A proline near the very end of the target chain, followed only by an arginine and an alanine, marked out this binding site. Its ring offered a small nonpolar surface, and the backbone around it offered hydrogen bonds. The target was a nuclear transport factor 2 family protein from Mumia, possibly just one domain of it, and the binder was a nanobody of 114 residues. All the structures and outcomes here were predicted by a model, and none was tested at the bench.

Target sequence: MTQSTATSYDTLLSDYLAFWNETDADLRATIAERTFAPGVTYVDPQAEVSGREALSELVGAVHQQLPGARFSPGDLVDGHHDVLRFTWNLGPEGAPDTIVGADVALLTPEGRMSHIVGFIDRAPRA

Starting nanobody: QVQLQESGGGLVQAGGSLRLSCAASGSSISGLDVGWYRQAPGKQREFVAISQPGGTSEAGSVKGRFTISRDNAKNTVYLQMNSLEPEDTAVYYCNVINGFDFYWGQGTQVTVSA

Backbone model:
Amino acid sequence: MTQSTATSYDTLLSDYLAFWNETDADLRATIAERTFAPGVTYVDPQAEVSGREALSELVGAVHQQLPGARFSPGDLVDGHHDVLRFTWNLGPEGAPDTIVGADVALLTPEGRMSHIVGFIDRAPRA
Amino acid sequence: QVQLQESGGGLVQAGGSLRLSCAASGSSISGLDVGWYRQAPGKQREFVAISQPGGTSEAGSVKGRFTISRDNAKNTVYLQMNSLEPEDTAVYYCNVINGFDFYWGQGTQVTVSA
């Protein structure tokens, strides 16, 4: 296990969720550098942004809206070639799956996420 | 958008009870997730209880002592707090989750004296 040029799908998902869970903007920027390509694109039903900084600002806005909520891994992690697909949850301690989503990420040869497409699978509705 | 107003806080001796209310306006809470959080001085806001259409859940530290309920017809959420301890002292906030929109009230102070 001496090769260090590829990141495991589990490690990359862990870094991605650590990024989304980090409320300190400086620490979050450090995580972004190891997780995303500089020109990363991100799109979900609520937002479309480009670049590490814009994505970090989006994460900050989520934590302003729901203090104390956390993202956690869902049941699916799946990948092949330079594509990673996974599910995630967002919610408070007692209801961690209040919101459930699924993302697909494209990876650079260096194992960083370059394009991320997200969908919301379940959320509270009136 | 939803506007939330908590009430029912106050000073109570350890072992006592309080019932908090959260009146919602602007939109119905029917079908939405509603919850209670609290924030003690110098601490992060923490989860207390949530009511979802499919059931309820309470934080481990308050399970068996606190009960969340709701009355969709009155557009109101409740937190029944029994066997109160000094460690329950905090500002209590209700919230409503609709999609990615998270609405918070202004909070009500609960103080539990030894």

Residues are numbered sequentially along each chain, with no antibody numbering scheme. That proline was the target's Pro124, and the binder's Asp33 in CDR1 and Ile97 and Gly99 in CDR3 gathered around it. Further along CDR3, Phe100 and Phe102 both lay against the target's Ile99, while CDR2 and framework Phe47 met the target loop from Pro92 to Ala95. This nanobody was the first working design, the one to be mutated and used for comparison until another replaced it.

The first design, I50F/F102I, scored far below it. Ile50 in CDR2 had rested on the target's Ala95, and Phe102 on the target's Gln65, Leu66 and Ile99. With one side chain enlarged and the other stripped of its ring, the model could not place the nanobody with confidence, leaving no new contacts to interpret.

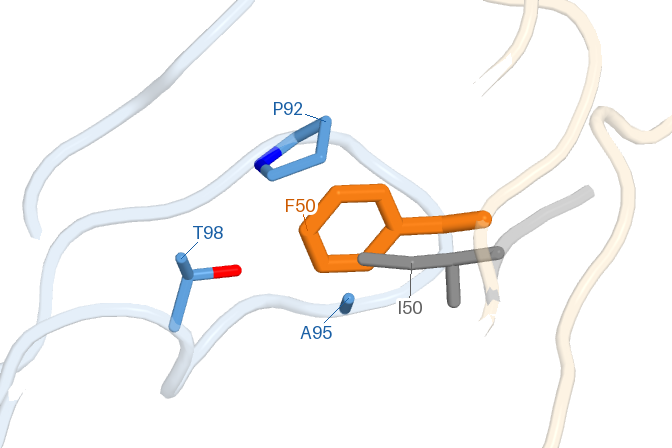
The I50F mutation beside target Pro92, Ala95 and Thr98, with the old side chain gray, the new one orange and the target's residues blue. In every panel, a dashed line is a polar contact in that particular model; the text counts only contacts that most of the models share.

S28D/D33E/F102I was also far less likely to bind, by the model, and its placement was again uncertain. In CDR1, Ser28 had only grazed the target's Ala126, and Asp33 had leaned on Pro124. The mutation shared with the previous design was F102I, which cast suspicion on losing the ring without proving the case.

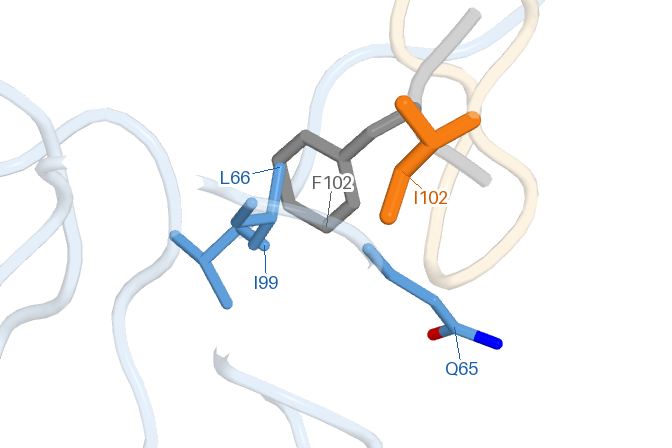
F102I with target Gln65, Leu66 and Ile99.

Next came D33A/G99Y, which scored far above the start. Ala33 still touched the target's Pro124, but without pressing a charge against its nonpolar ring. Tyr99 preserved the glycine's backbone hydrogen bond to Pro124 and added packing on the target's Ile120 and Arg125. Either change could have supplied the gain, and both were carried into the new working design.

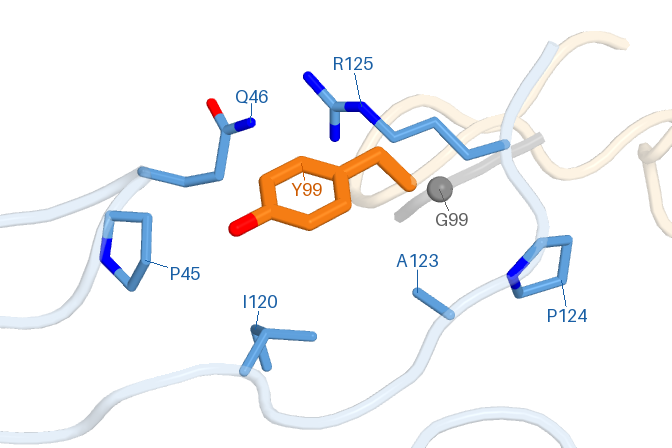
G99Y among target Pro45, Gln46, Ile120, Pro124 and Arg125.

With S28L/L32E, the design fell below that mark. Position 28 still hardly reached the target's Ala126, and Glu32 lay on the target's Arg125 and Ala126 just as Leu32 had. No salt bridge to the arginine appeared, so the glutamate may have given up nonpolar surface for nothing in return.

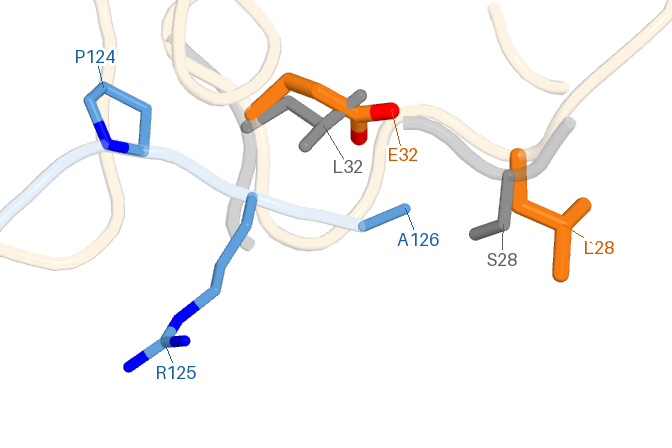
L32E and S28L near target Pro124, Arg125 and Ala126.

The model judged Q52R/F100M more likely to bind. Gln52 in CDR2 had merely brushed the target, whereas Arg52 packed on its Ala95 and made both a salt bridge and a backbone hydrogen bond with its Asp97, though it came close to the like charge of the target's Arg122. Flexible Met100 kept the phenylalanine's contacts with the target's Gln46 and Ile120 and regained Ile99, which the ring no longer reached in the preceding design. The pair joined the working design.

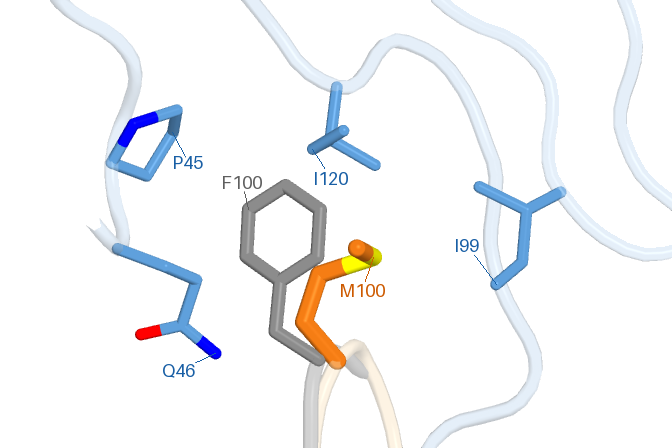
F100M beside target Pro45, Gln46, Ile99 and Ile120.

L32N/R52L scored below this new working design. Leu52 could not pair with the target's Asp97 and made only glancing contacts, while the smaller, polar Asn32 no longer sat firmly on the target's Arg125 and Ala126. The binder's Ile50 picked up Ala95, but its Tyr37 lost Pro67 and its Ser57 lost a hydrogen bond to Glu93. Both mutated sites had loosened.

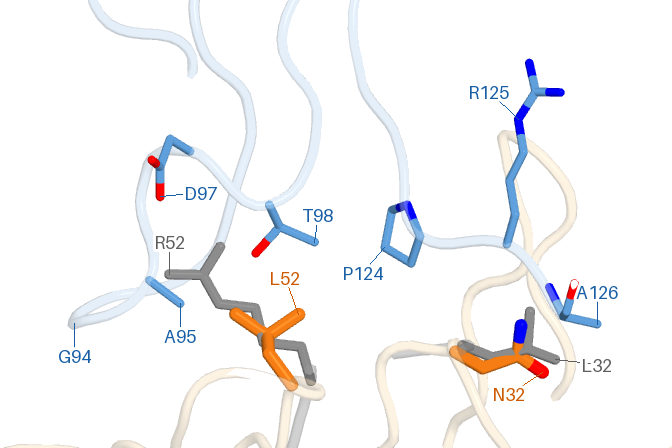
R52L and L32N with target Ala95, Asp97, Thr98, Pro124, Arg125 and Ala126.

A more conservative pair, L32M/F102Y, was likewise less likely to bind, by the model. Met32 only skimmed the target's Pro124 and Arg125. Tyr102 held the target's Gln65 and Leu66 but lost Ile99, perhaps because a hydroxyl suited that nonpolar spot poorly. The binder's Ser57 again let go of Glu93.

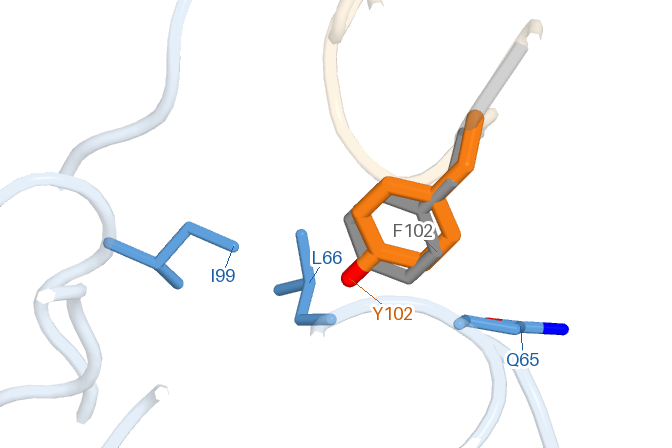
F102Y next to target Gln65, Leu66 and Ile99.

R52K/F102L landed far below the working design. Lys52 retained the salt bridge to the target's Asp97, though not the backbone hydrogen bond. Leu102 lost the target's Ile99, as did the binder's Met100, and framework Trp104 lost its hydrogen bond to Gln65. Since the charge pair survived, the weakened packing around CDR3 seemed the likelier cause.

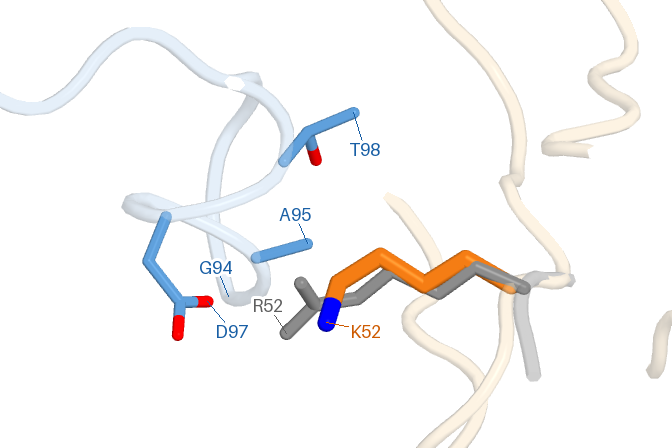
R52K with target Gly94, Ala95, Asp97 and Thr98.

For L32I/I50M, the model put the chance of binding far lower. Ile32 kept the leucine's contacts and added the target's Pro124, and Met50 sat on the target's Pro92, as Ile50 by then did. Apart from the loss of the binder's Ser57 hydrogen bond to Glu93, the contacts offered little explanation for so large a drop.

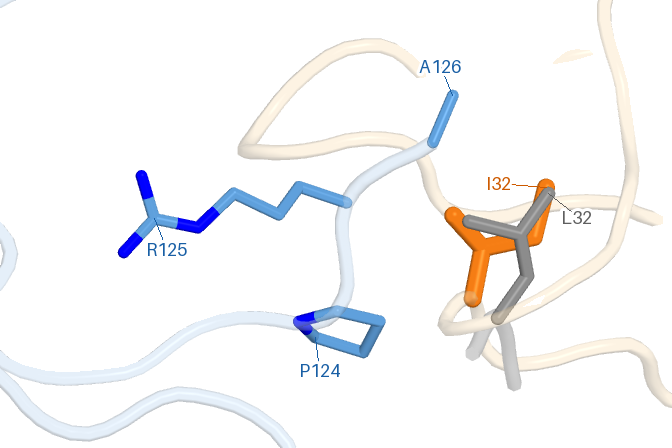
L32I against target Pro124, Arg125 and Ala126.

S27W/M100H scored far below the working design. Trp27 in CDR1 packed on the target's Ala126, which the serine had scarcely reached. His100 made a backbone hydrogen bond to the target's Gln46 but gave up the methionine's packing on Gln46, Ile99 and Ile120. A polar ring was plausibly a poor match for those isoleucines.

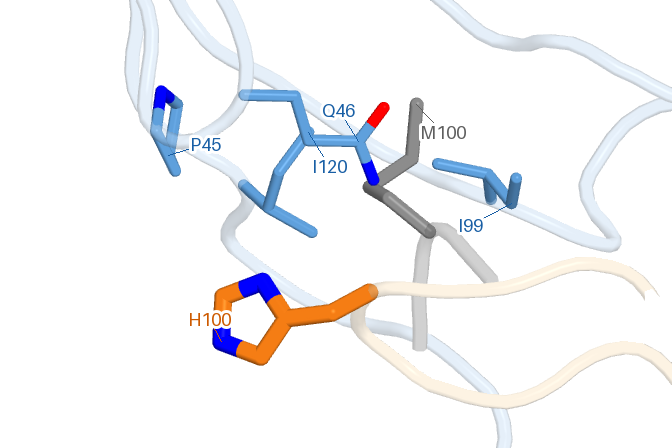
M100H among target Pro45, Gln46, Ile99 and Ile120.

The triple mutation G31V/Y99I/D101G was far less likely to bind, by the model. Val31 packed on the target's Arg125 but lacked the glycine's backbone hydrogen bond to it. Ile99 of the binder kept Ile120 and the bond to Pro124 and gained a backbone bond to Gln46, yet no longer covered Arg125. Gly101 dropped the aspartate's faint touch on Gln46. Neighboring contacts shifted as well, so blame could not be assigned.

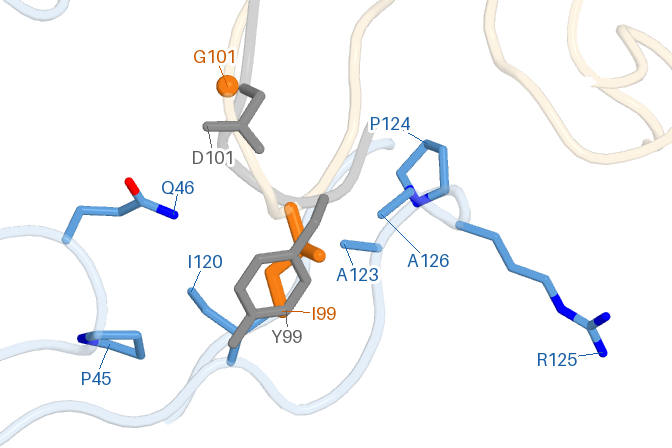
Y99I and D101G near target Pro45, Gln46, Ile120, Pro124 and Arg125.

I50K/Y99W came out far below the working design, with no dependable placement on the target. Ile50 had packed on the target's Pro92, and Tyr99 on its Ile120 and Arg125. A charge at the first site or extra bulk at the second could have been responsible.

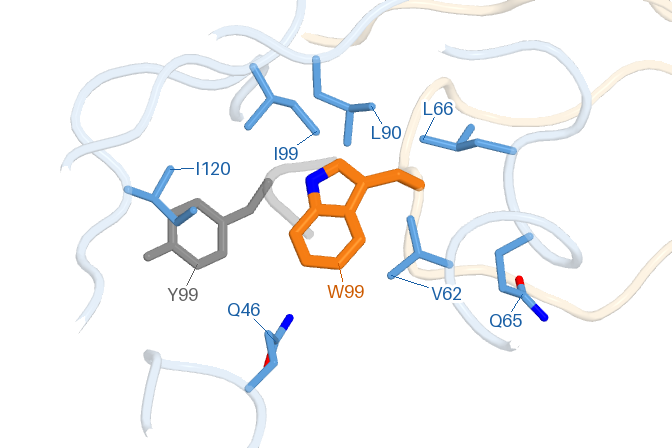
Y99W laid onto the earlier design's pose, with target Gln46, Leu66, Ile99 and Ile120.

By the model, G31V/L32I was less likely to bind. This time Val31 kept the backbone bond to the target's Arg125 and packed on Arg125 and Ala126, while Ile32 retained only Ala126. Added contact at one position thus came with lost contact at the next. Every design that had replaced Leu32 had fallen behind, though always with another mutation present.

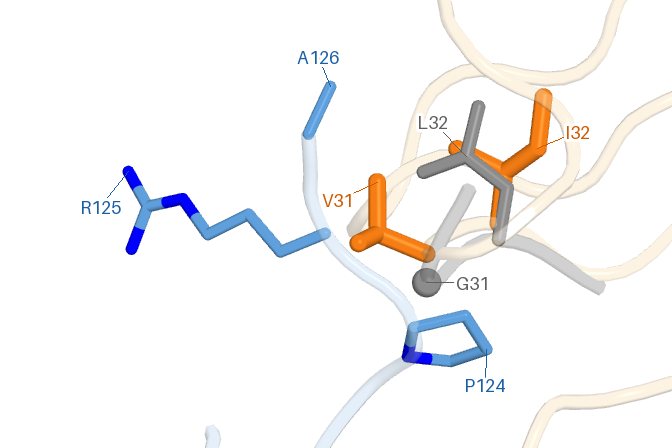
G31V and L32I beside target Pro124, Arg125 and Ala126.

A33M/I50F/N98L scored far below the working design. Met33 reached beyond the target's Pro124 to Pro92 and Thr98, and Phe50 spread from Pro92 onto Gly94 and Ala95. In CDR3, Leu98 traded the asparagine's hydrogen bond to the Ala126 backbone for packing on Arg125. Meanwhile the binder's Gly31 lost its backbone bond, and framework Arg45 and Phe47 lost their packing. The larger side chains may have displaced their neighbors.

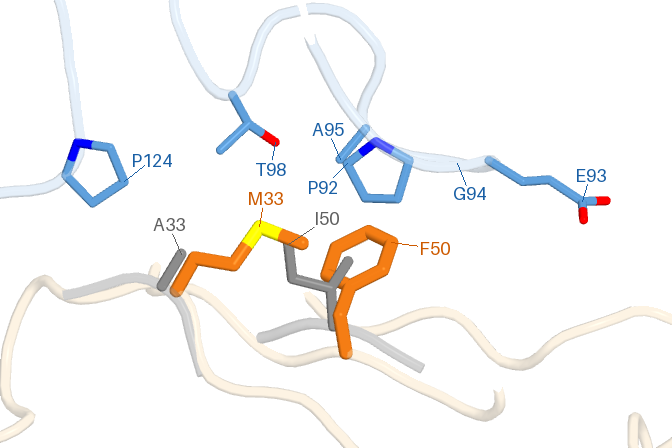
I50F and A33M with target Pro92, Gly94, Ala95, Thr98 and Pro124.

Binding looked far less likely to the model with I50T/S57P. The smaller Thr50 left the target's Pro92 and only grazed Ala95. Pro57, unable to donate a hydrogen bond, lost the serine's bond to the Glu93 backbone and most of its contact with Gly94. The binder's Arg52 and Gly60 also lost hydrogen bonds, suggesting a general loosening along this target loop.

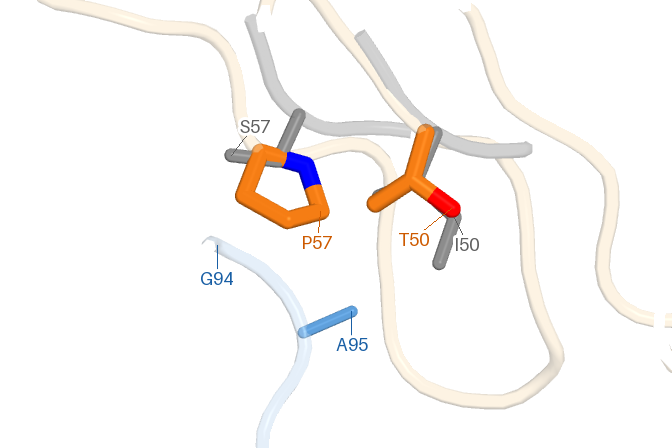
S57P and I50T near target Gly94 and Ala95, with the old binder laid onto the new pose.

Y99H/F102W, which exchanged rings for other rings, scored below the working design. His99 kept the backbone bond to the target's Pro124 and added a hydrogen bond to Arg125, but no longer packed on Ile120. Trp102 retained the phenylalanine's partners, though the binder's Met100 lost the target's Ile99. The new polar contact apparently did not repay the lost nonpolar ones.

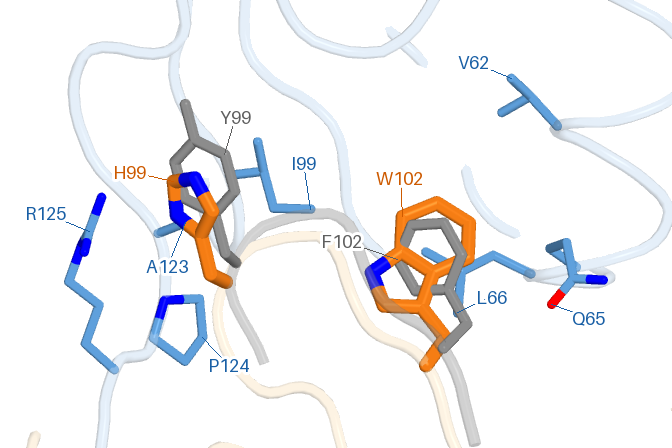
Y99H and F102W with target Gln65, Leu66, Ile99, Pro124 and Arg125.

G54E/Y99F/M100L scored above the working design and replaced it. Gly54 in CDR2 had made no lasting contact, whereas Glu54 formed a salt bridge with the target's Arg122, the positive charge near the binder's Arg52. Phe99 and Leu100 kept their predecessors' contacts, and both reached the target's Pro45. Arg52 lost its backbone hydrogen bond but gained packing on Thr98. The charge pair and the wider packing were both plausible contributors, and no design separated them.

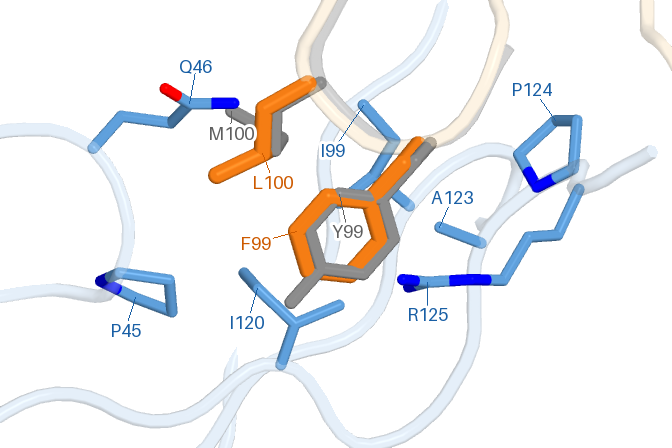
Y99F and M100L among target Pro45, Gln46, Ile99, Ile120, Pro124 and Arg125.

G31Y/I97R was far less likely to bind, by the model, which found no reliable position for it. Gly31 had made a backbone bond with the target's Arg125, and the binder's Ile97 had packed on the target's Leu66 and Pro124. A long, charged side chain would be expected to fit that nonpolar space badly, although the bulky tyrosine may also have interfered.

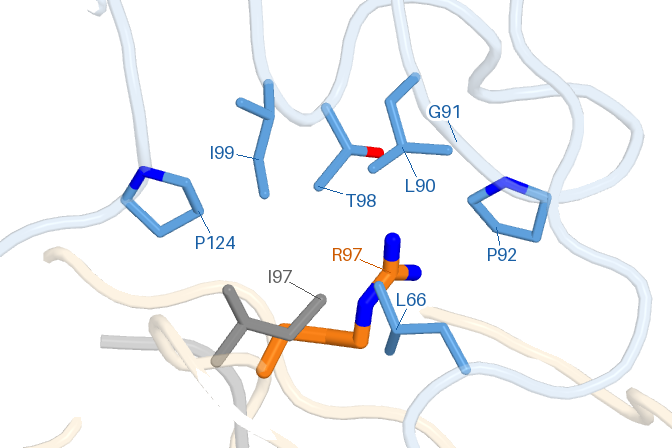
I97R laid onto the earlier design's pose, with target Leu66, Pro92, Thr98, Ile99 and Pro124.

The best design overall was therefore the one carrying D33A/Q52R/G54E/G99F/F100L. It scored far above the start, and its interface was predicted with confidence.

Final nanobody: QVQLQESGGGLVQAGGSLRLSCAASGSSISGLAVGWYRQAPGKQREFVAISRPEGTSEAGSVKGRFTISRDNAKNTVYLQMNSLEPEDTAVYYCNVINFLDFYWGQGTQVTVSA

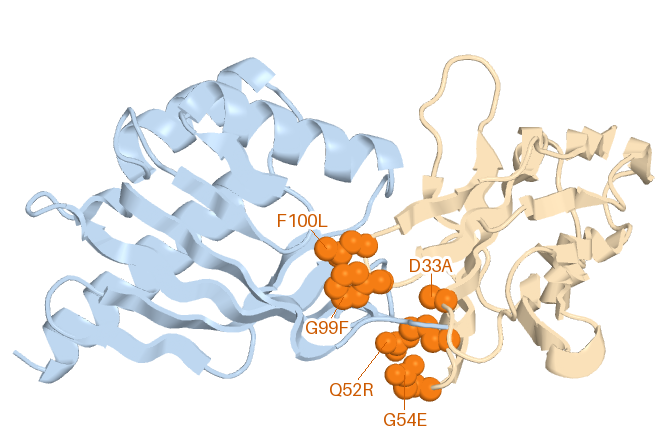
The whole final complex, with the target pale blue, the binder pale orange and the side chains that differ from the start as orange spheres.

What did this target want? Because mutations always came in groups, the preferences were inferences, but the predictions favored a nonpolar CDR3. Binder Phe99 and Leu100 covered the target's Pro45 and Ile120, Phe102 lay on its Gln65, Leu66 and Ile99, and Ile97 spanned Leu66 and Pro124. Tyrosine at 99 and methionine at 100 also appeared in improved designs, while no design that replaced Phe102 improved.

At the target's tail, the predictions favored Gly31, Leu32, a small Ala33 and Asn98, with backbone hydrogen bonds running from Pro124 to Ala126. In CDR2 they favored Ile50 on the target's Pro92, Ser57 bonded to the Glu93 backbone, and complementary charges, with Arg52 facing the target's Asp97 and Glu54 facing its Arg122. They argued against polar or charged side chains at the binder's packing positions 32, 50, 97 and 100, against proline at 57, and against added bulk at 31, 33 and 50, even where it touched more of the target.